# Tuning a minibinder against a clostridial HEPN domain protein

An exposed isoleucine stands out on this helical site of a HEPN domain-containing protein from Clostridia. The starting design, a 73-residue minibinder, surrounds it with leucines and phenylalanines and lays two helices along the more polar surface beyond.

Target sequence: MDNLEVFKYRKDALFELIKEAFIEATKAHELLFKEPNGKQNEIIAALYLNKAISLMSAARSLYLSNYEILMRQEIENIFHTFNVFESEFLSNISTGHSHQWTDLEFLKFKESVETFIV

Starting binder: DERLEKVKAELKHAKAQLKVLGRQAENFQKEASLSPELKELFKEFYKDYRANKNVIEEQIRELEEQEKRLEEQ

Computed backbone of the complex, before any changes:
């Protein structure tokens, strides 16, 4: 496998992990704001968020292991916006604060993924 | 190219994530004791939580290995 094929294979693996995390994060976000809201929805939403967290952890590990060939500011931005969204989501369900901050940070994460990956 | 600093930052983040997820699981366990429906849902959550915890712990070990190798350069 030549260097271009190795790069493409590793880039595709990274993007698939981020896309899967985005799908799970979207499910978590949609369920958190779904009416009627309640503790059952919060627990199910946390299931989706935790899956997104695991996928993003794998993505970060793959990215750092291949930093010389995969490094891009757009990928750094995806990781940053996800970290902020994750923090707001977890704060929301633990303290019962307004959903507005969680919604704002999800939109930033969504934009970072869709602008660069889809 | 501050690869070591990024590895250290991700390691700190992963460890903080693990603590927050543990507190979330403890909180949901308390809530589940109040209702049979939540109790069944919490069983599913806890199985998933344990699997995710193991994945994050493995990622922490891999990051610690990367940190050690980069510091030895």
């Amino acid at each position: 496998m030549d260097n271009l094929e190795v790069f493409k294979y590793r880039k595709d693996a990274l993007f698939e992990l981020i896309k899967e995390a985005f799908i799970e994060a979207t499910k978590a976000h949609e369920l958190l704001f779904k009416e009627p809201n309640g503790k059952q929805n919060e627990i199910i939403a946390a299931l989706y968020l935790n899956k997104a967290i695991s996928l993003m952890s794998a993505a970060r590990s793959l990215y750092l292991s291949n930093y010389e060939i995969l490094m891009r500011q757009e990928i750094e931005n995806i990781f940053h916006t996800f970290n902020v969204f994750e923090s707001e989501f977890l704060s929301n369900i633990s303290t019962g604060h307004s959903h507005q901050w969680t919604d704002l940070e999800f939109l930033k994460f969504k934009e970072s993924v869709e602008t660069f990956i889809v | 190219d501050e690869r070591l600093e990024k590895v250290k930052a991700e390691l700190k983040h992963a460890k903080a994530q693990l603590k927050v997820l543990g507190r979330q699981a403890e909180n949901f366990q308390k809530e589940a004791s109040l209702s049979p429906e939540l109790k069944e849902l919490f069983k599913e959550f806890y199985k998933d939580y344990r699997a995710n915890k193991n994945v994050i712990e493995e990622q922490i070990r891999e990051l610690e290995e990367q940190e050690k190798r980069l510091e030895e350069q």

Every structure and binding outcome here is computed, with no affinity measurement behind it. Mutations are always in the binder, and each mutant is compared with the template, meaning the best design so far.

## E31->A and F45->I

Judged against the template, E31->A with F45->I confers diminished predicted binding. Binder E31 originally rests against target K39, while F45 on the second helix covers target I43, A46 and L47. The mutant has no reliable pose. Isoleucine may cover that hydrophobic patch less well than a ring, but either mutation could be responsible.

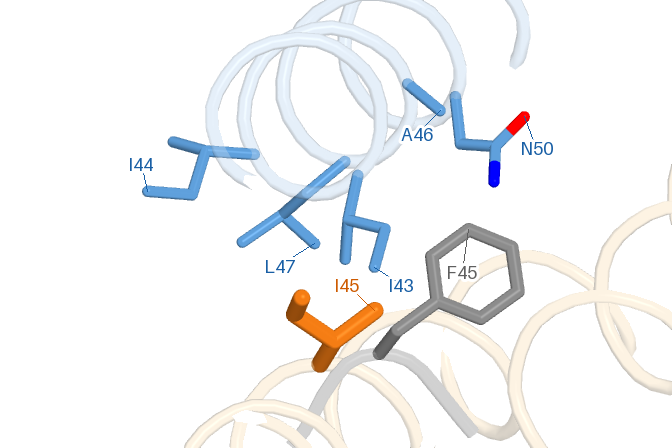
F45->I near target I43, A46 and L47, with the old side chain gray, the new one orange and target residues blue. In every panel, a dashed line is a polar contact in that particular model; the text goes by what most predictions agree on, which may be fewer bonds.

## H13->V and L41->M

For H13->V with L41->M, the computed binding call is weakened. In the template, H13 hydrogen-bonds to target N83, and binder L41 lies against target Q40, I43 and I44. Valine's side chain cannot make that bond, a plausible cost, though the mutant's placement is uncertain and the two effects cannot be separated.

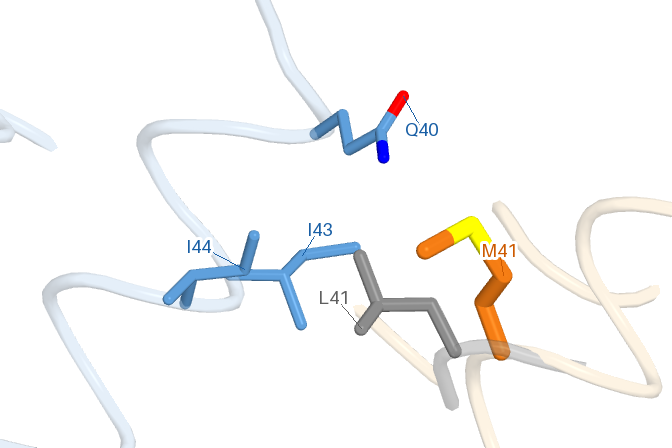
L41->M laid onto the template's pose, beside target Q40, I43 and I44.

## R3->N and L41->D

With R3->N and L41->D, predicted binding goes down. Binder R3 normally hydrogen-bonds to the backbone of target L64. Asparagine may be too short to reach it, and aspartate at 41 would put a charge beside the target's isoleucines. Both explanations are inferences, since no convincing complex emerges.

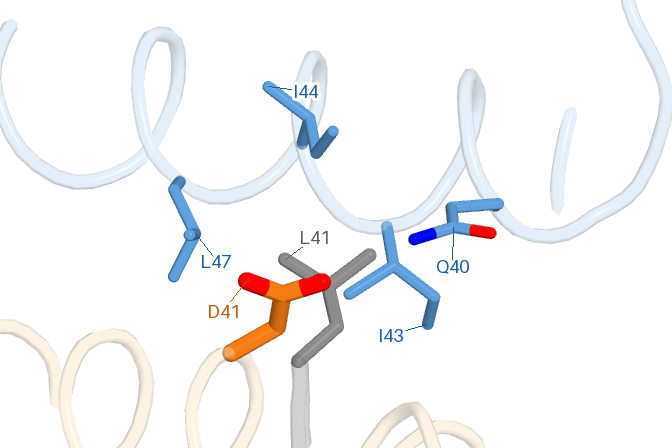
L41->D with target Q40, I43, I44 and L47.

## K6->A

Carrying K6->A, the binder is predicted to bind like the template. Alanine still touches target Y67 but gives up the salt bridge to target E76. Elsewhere, hydrogen bonds to target N50, S54 and S61 disappear, while binder N27 bonds to target S94 and binder Q24 meets target L90. These changes may offset one another. The template keeps K6.

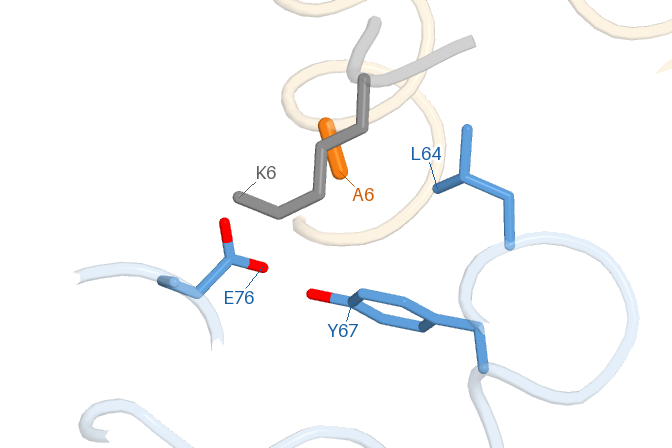
K6->A beside target L64, Y67 and E76.

## R3->A

The modelled binding outlook for R3->A is likely negative. Alanine has no side-chain donor for the backbone of target L64, and the mutant cannot be placed with confidence. This single mutation suggests that arginine's reach and polar tip help secure the start of the first helix.

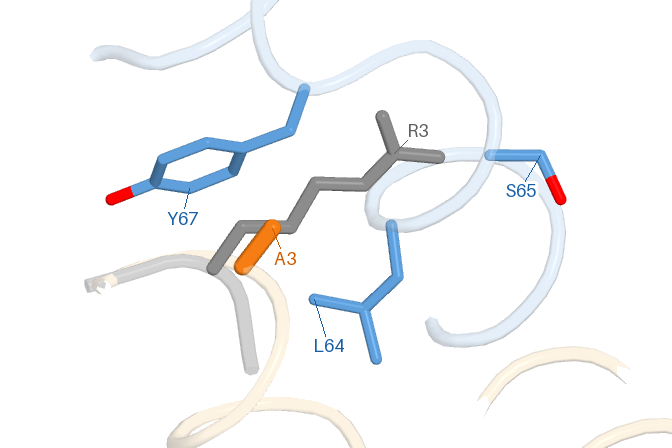
R3->A near target L64, S65 and Y67.

## L38->F

Compared with the template, L38->F confers diminished predicted binding. The leucine, early in the second helix, fits against target K39, Q40 and I43. Phenylalanine yields no dependable pose, perhaps because its larger, rigid ring does not suit that space.

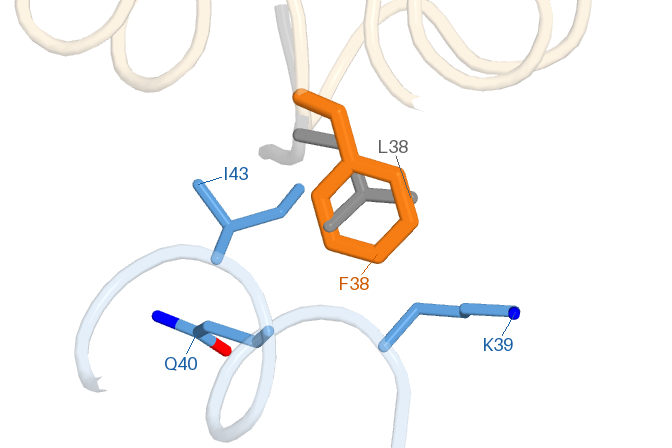
L38->F with target K39, Q40 and I43.

## L41->A and N52->T

For L41->A with N52->T, the computed call is greatly improved binding, and this mutant becomes the template. Binder A41 keeps contact with target I43 and I44 but lets go of Q40. At binder position 52, asparagine touches target N50 and hydrogen-bonds to S54; threonine instead bonds to the N50 backbone and packs against both N50 and I53.

Elsewhere, binder L21 now meets target I53 and L90, and binder E31 forms a salt bridge with target K39, although binder Q24 and Q59 lose their hydrogen bonds to target N50 and S61. The smaller side chains may let the helices seat better, but neither mutation can take the credit alone.

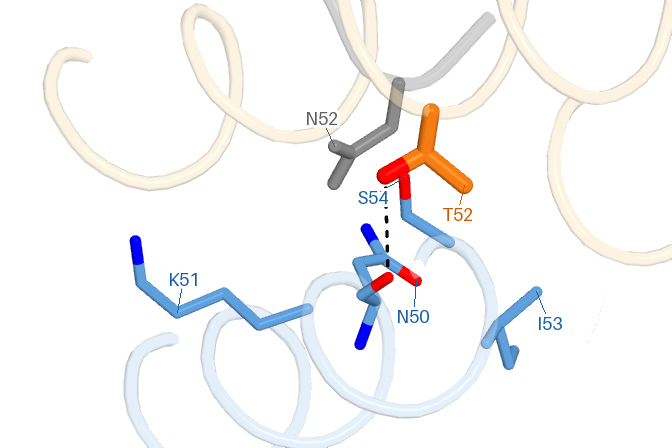
N52->T among target N50, K51, I53 and S54.

## Q24->F

With Q24->F, predicted binding goes down sharply. The glutamine on the first helix only grazes target A46, N50, L90 and I93, whereas phenylalanine packs against A46, L90 and I93. Binder F45 also gains target N50, but binder K6, D48 and T52 lose their packing against target Y67, L47 and N50, respectively. The ring may win local contact by shifting the rest of the interface.

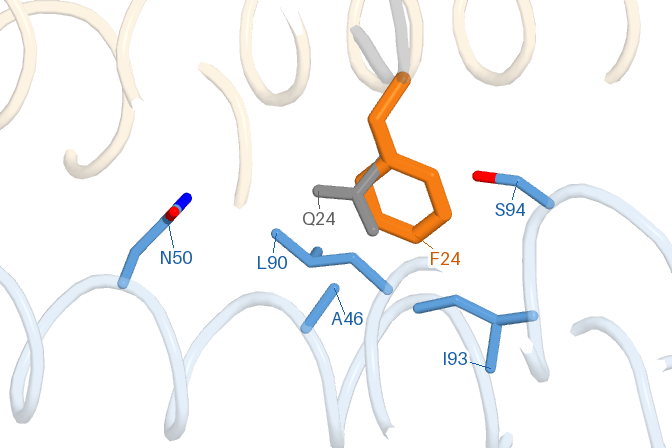
Q24->F facing target A46, N50, L90 and I93.

## E10->K

Carrying E10->K, the binder is expected to bind far worse than the template. Binder E10 forms a salt bridge with target R60 and leans on target L64. Lysine would replace that attraction with repulsion, which probably explains why no trustworthy pose is found.

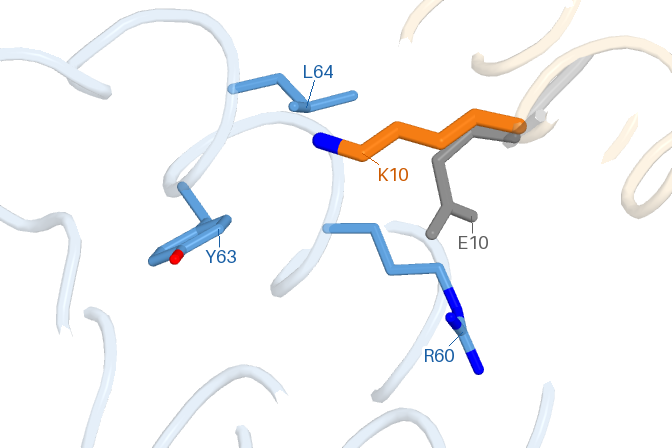
E10->K laid onto the template's pose, near target R60, Y63 and L64.

## E62->D

The modelled outlook for E62->D is likely neutral. In the current template, this glutamate late in the second helix only brushes target S61, and aspartate brushes S61 and S65. There seems to be little contact to gain or lose, and E62 stays.

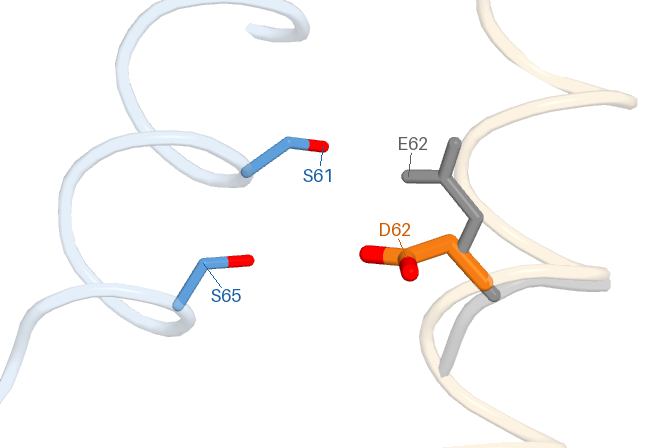
E62->D beside target S61 and S65.

## E31->L

Judged against the template, E31->L confers greatly diminished predicted binding. Binder E31 both packs against target K39 and pairs with its charge. Leucine could offer only the packing, and the mutant has no well-defined placement. The charge probably matters, which also fits the earlier mutant containing E31->A.

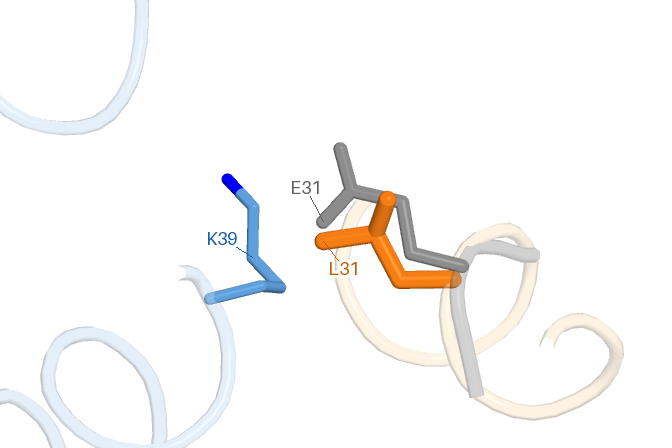
E31->L laid onto the template's pose, next to target K39.

## L34->E

For L34->E, the computed call is improved binding, so the mutation joins the template. Neither side chain, at the end of the first helix, makes steady contact with the target, so contacts do not explain the gain. Glutamate may simply suit a solvent-facing position better.

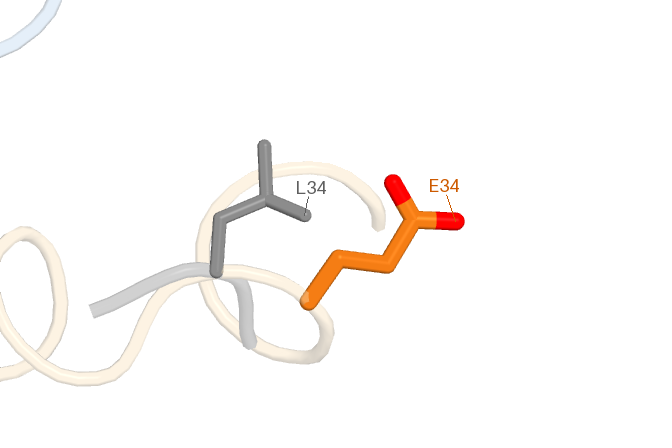
L34->E, with no target residue close enough to be drawn.

## F28->V

With F28->V, predicted binding drops steeply. The ring on the first helix spans target I43, A46 and I93, while valine reaches only I43. Binder L21 also loses target I53 and L90, and a new contact between binder V7 and target L64 does not compensate. Valine appears too short to bridge this patch.

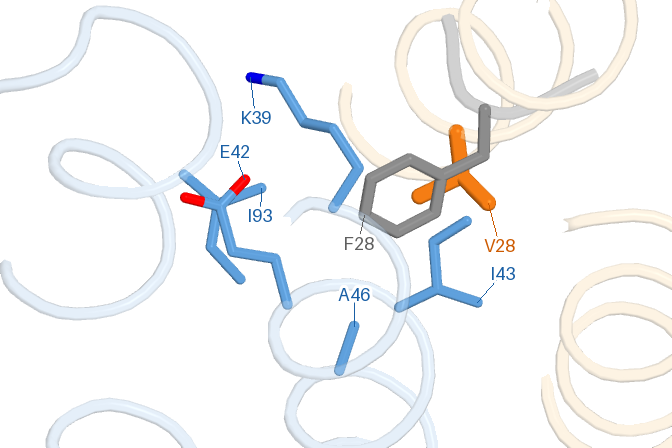
F28->V near target I43, A46 and I93.

## E37->Q and F45->V

Carrying E37->Q and F45->V, the binder is predicted to bind far worse. Binder position 37 only skims target Q40 either way. Valine at 45 keeps target I43 but loses A46 and L47; binder L21 also leaves target I53 and L90, and binder L38 leaves target Q40. The missing ring is the likelier cause and would fit the F45->I result, though neither mutant isolates it.

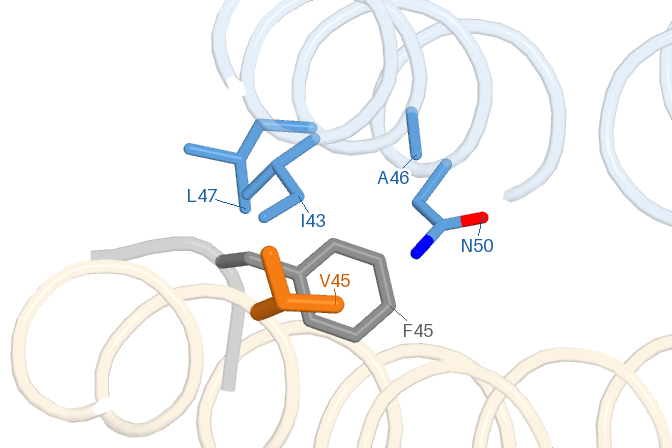
F45->V with target I43, A46, L47 and N50.

## L38->R and E44->I

The modelled outlook for L38->R with E44->I is strongly negative. Arginine retains leucine's contacts with target K39 and I43 but loses Q40, while binder position 44 goes from grazing target L47 to packing against it. A positive charge beside target K39 may outweigh that added packing, although the pair leaves the cause open.

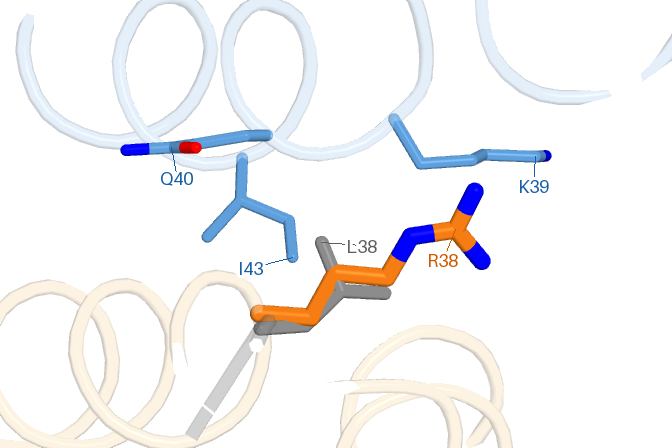
L38->R beside target K39, Q40 and I43.

## E2->R and F28->M

Relative to the template, E2->R with F28->M confers diminished predicted binding. Binder position 2 loses a faint contact with target Y67, and methionine reaches the same target residues as phenylalanine: I43, A46 and I93. The contacts explain little here. A flexible chain may pack less firmly than a ring, or the charge reversal may carry its own cost.

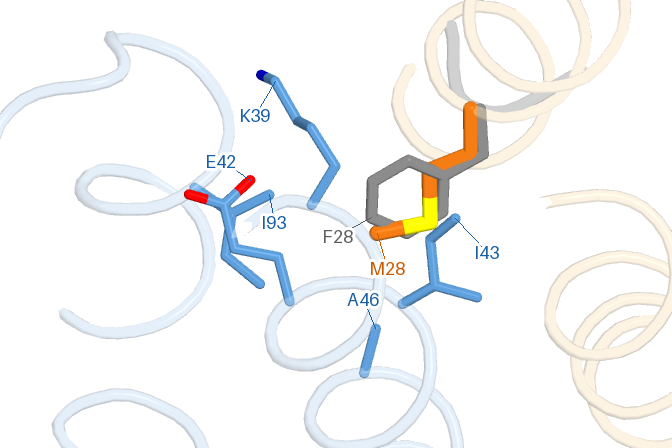
F28->M facing target I43, A46 and I93.

## D48->Q

For D48->Q, the computed call is improved binding, and the mutation is kept. Aspartate, on the second helix, touches target L47 and K51 and forms a salt bridge with K51. Glutamine gives up the charge pair but keeps both packing contacts and adds target N50. Binder Q24 regains its hydrogen bond to N50, while binder K6 and T52 pick up target L64 and S54. The broader fit seems to be worth more than the salt bridge.

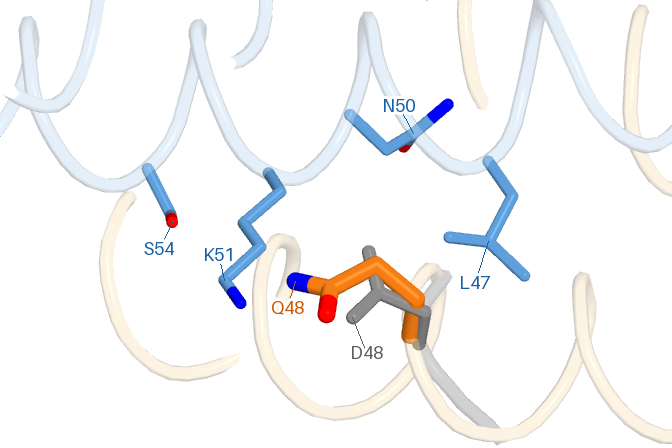
D48->Q among target L47, N50, K51 and S54.

## What this target wants from a binder

The best design carries L34->E, L41->A, D48->Q and N52->T. It is predicted to bind far better than the start, with a confidently modelled interface.

Final binder: DERLEKVKAELKHAKAQLKVLGRQAENFQKEASESPELKEAFKEFYKQYRATKNVIEEQIRELEEQEKRLEEQ

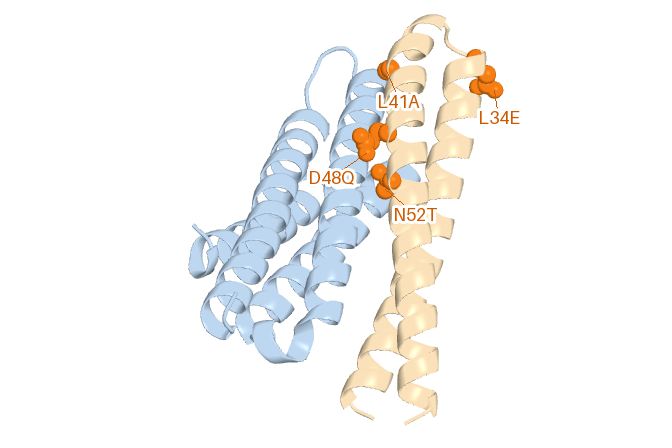
The final complex, with the target pale blue, the binder pale orange and the side chains changed from the start as orange spheres.

The predictions favor broad hydrophobic cover around target I43, A46, L47 and I93, supplied by binder F28 and F45, with leucine at 38 alongside. The evidence is most direct at 28, where valine alone is very costly. They also favor the combination of a small alanine at 41 and threonine at 52, which comes with binder L21 packing against target I53 and L90. Glutamine is preferred to aspartate at binder position 48, and glutamate to leucine at 34, away from the interface.

Among charged contacts, the predictions favor binder E10 opposite target R60, binder E31 opposite target K39, and binder R3 reaching the backbone of target L64 and, in the final model, target E68. Other salt bridges look more negotiable, as binder positions 6 and 48 suggest.

The changes to avoid in the binder, by these predictions, are shrinking the aromatic anchors, adding a ring at 24 or 38, trimming R3, and placing positive charge against target R60 or, less certainly, K39.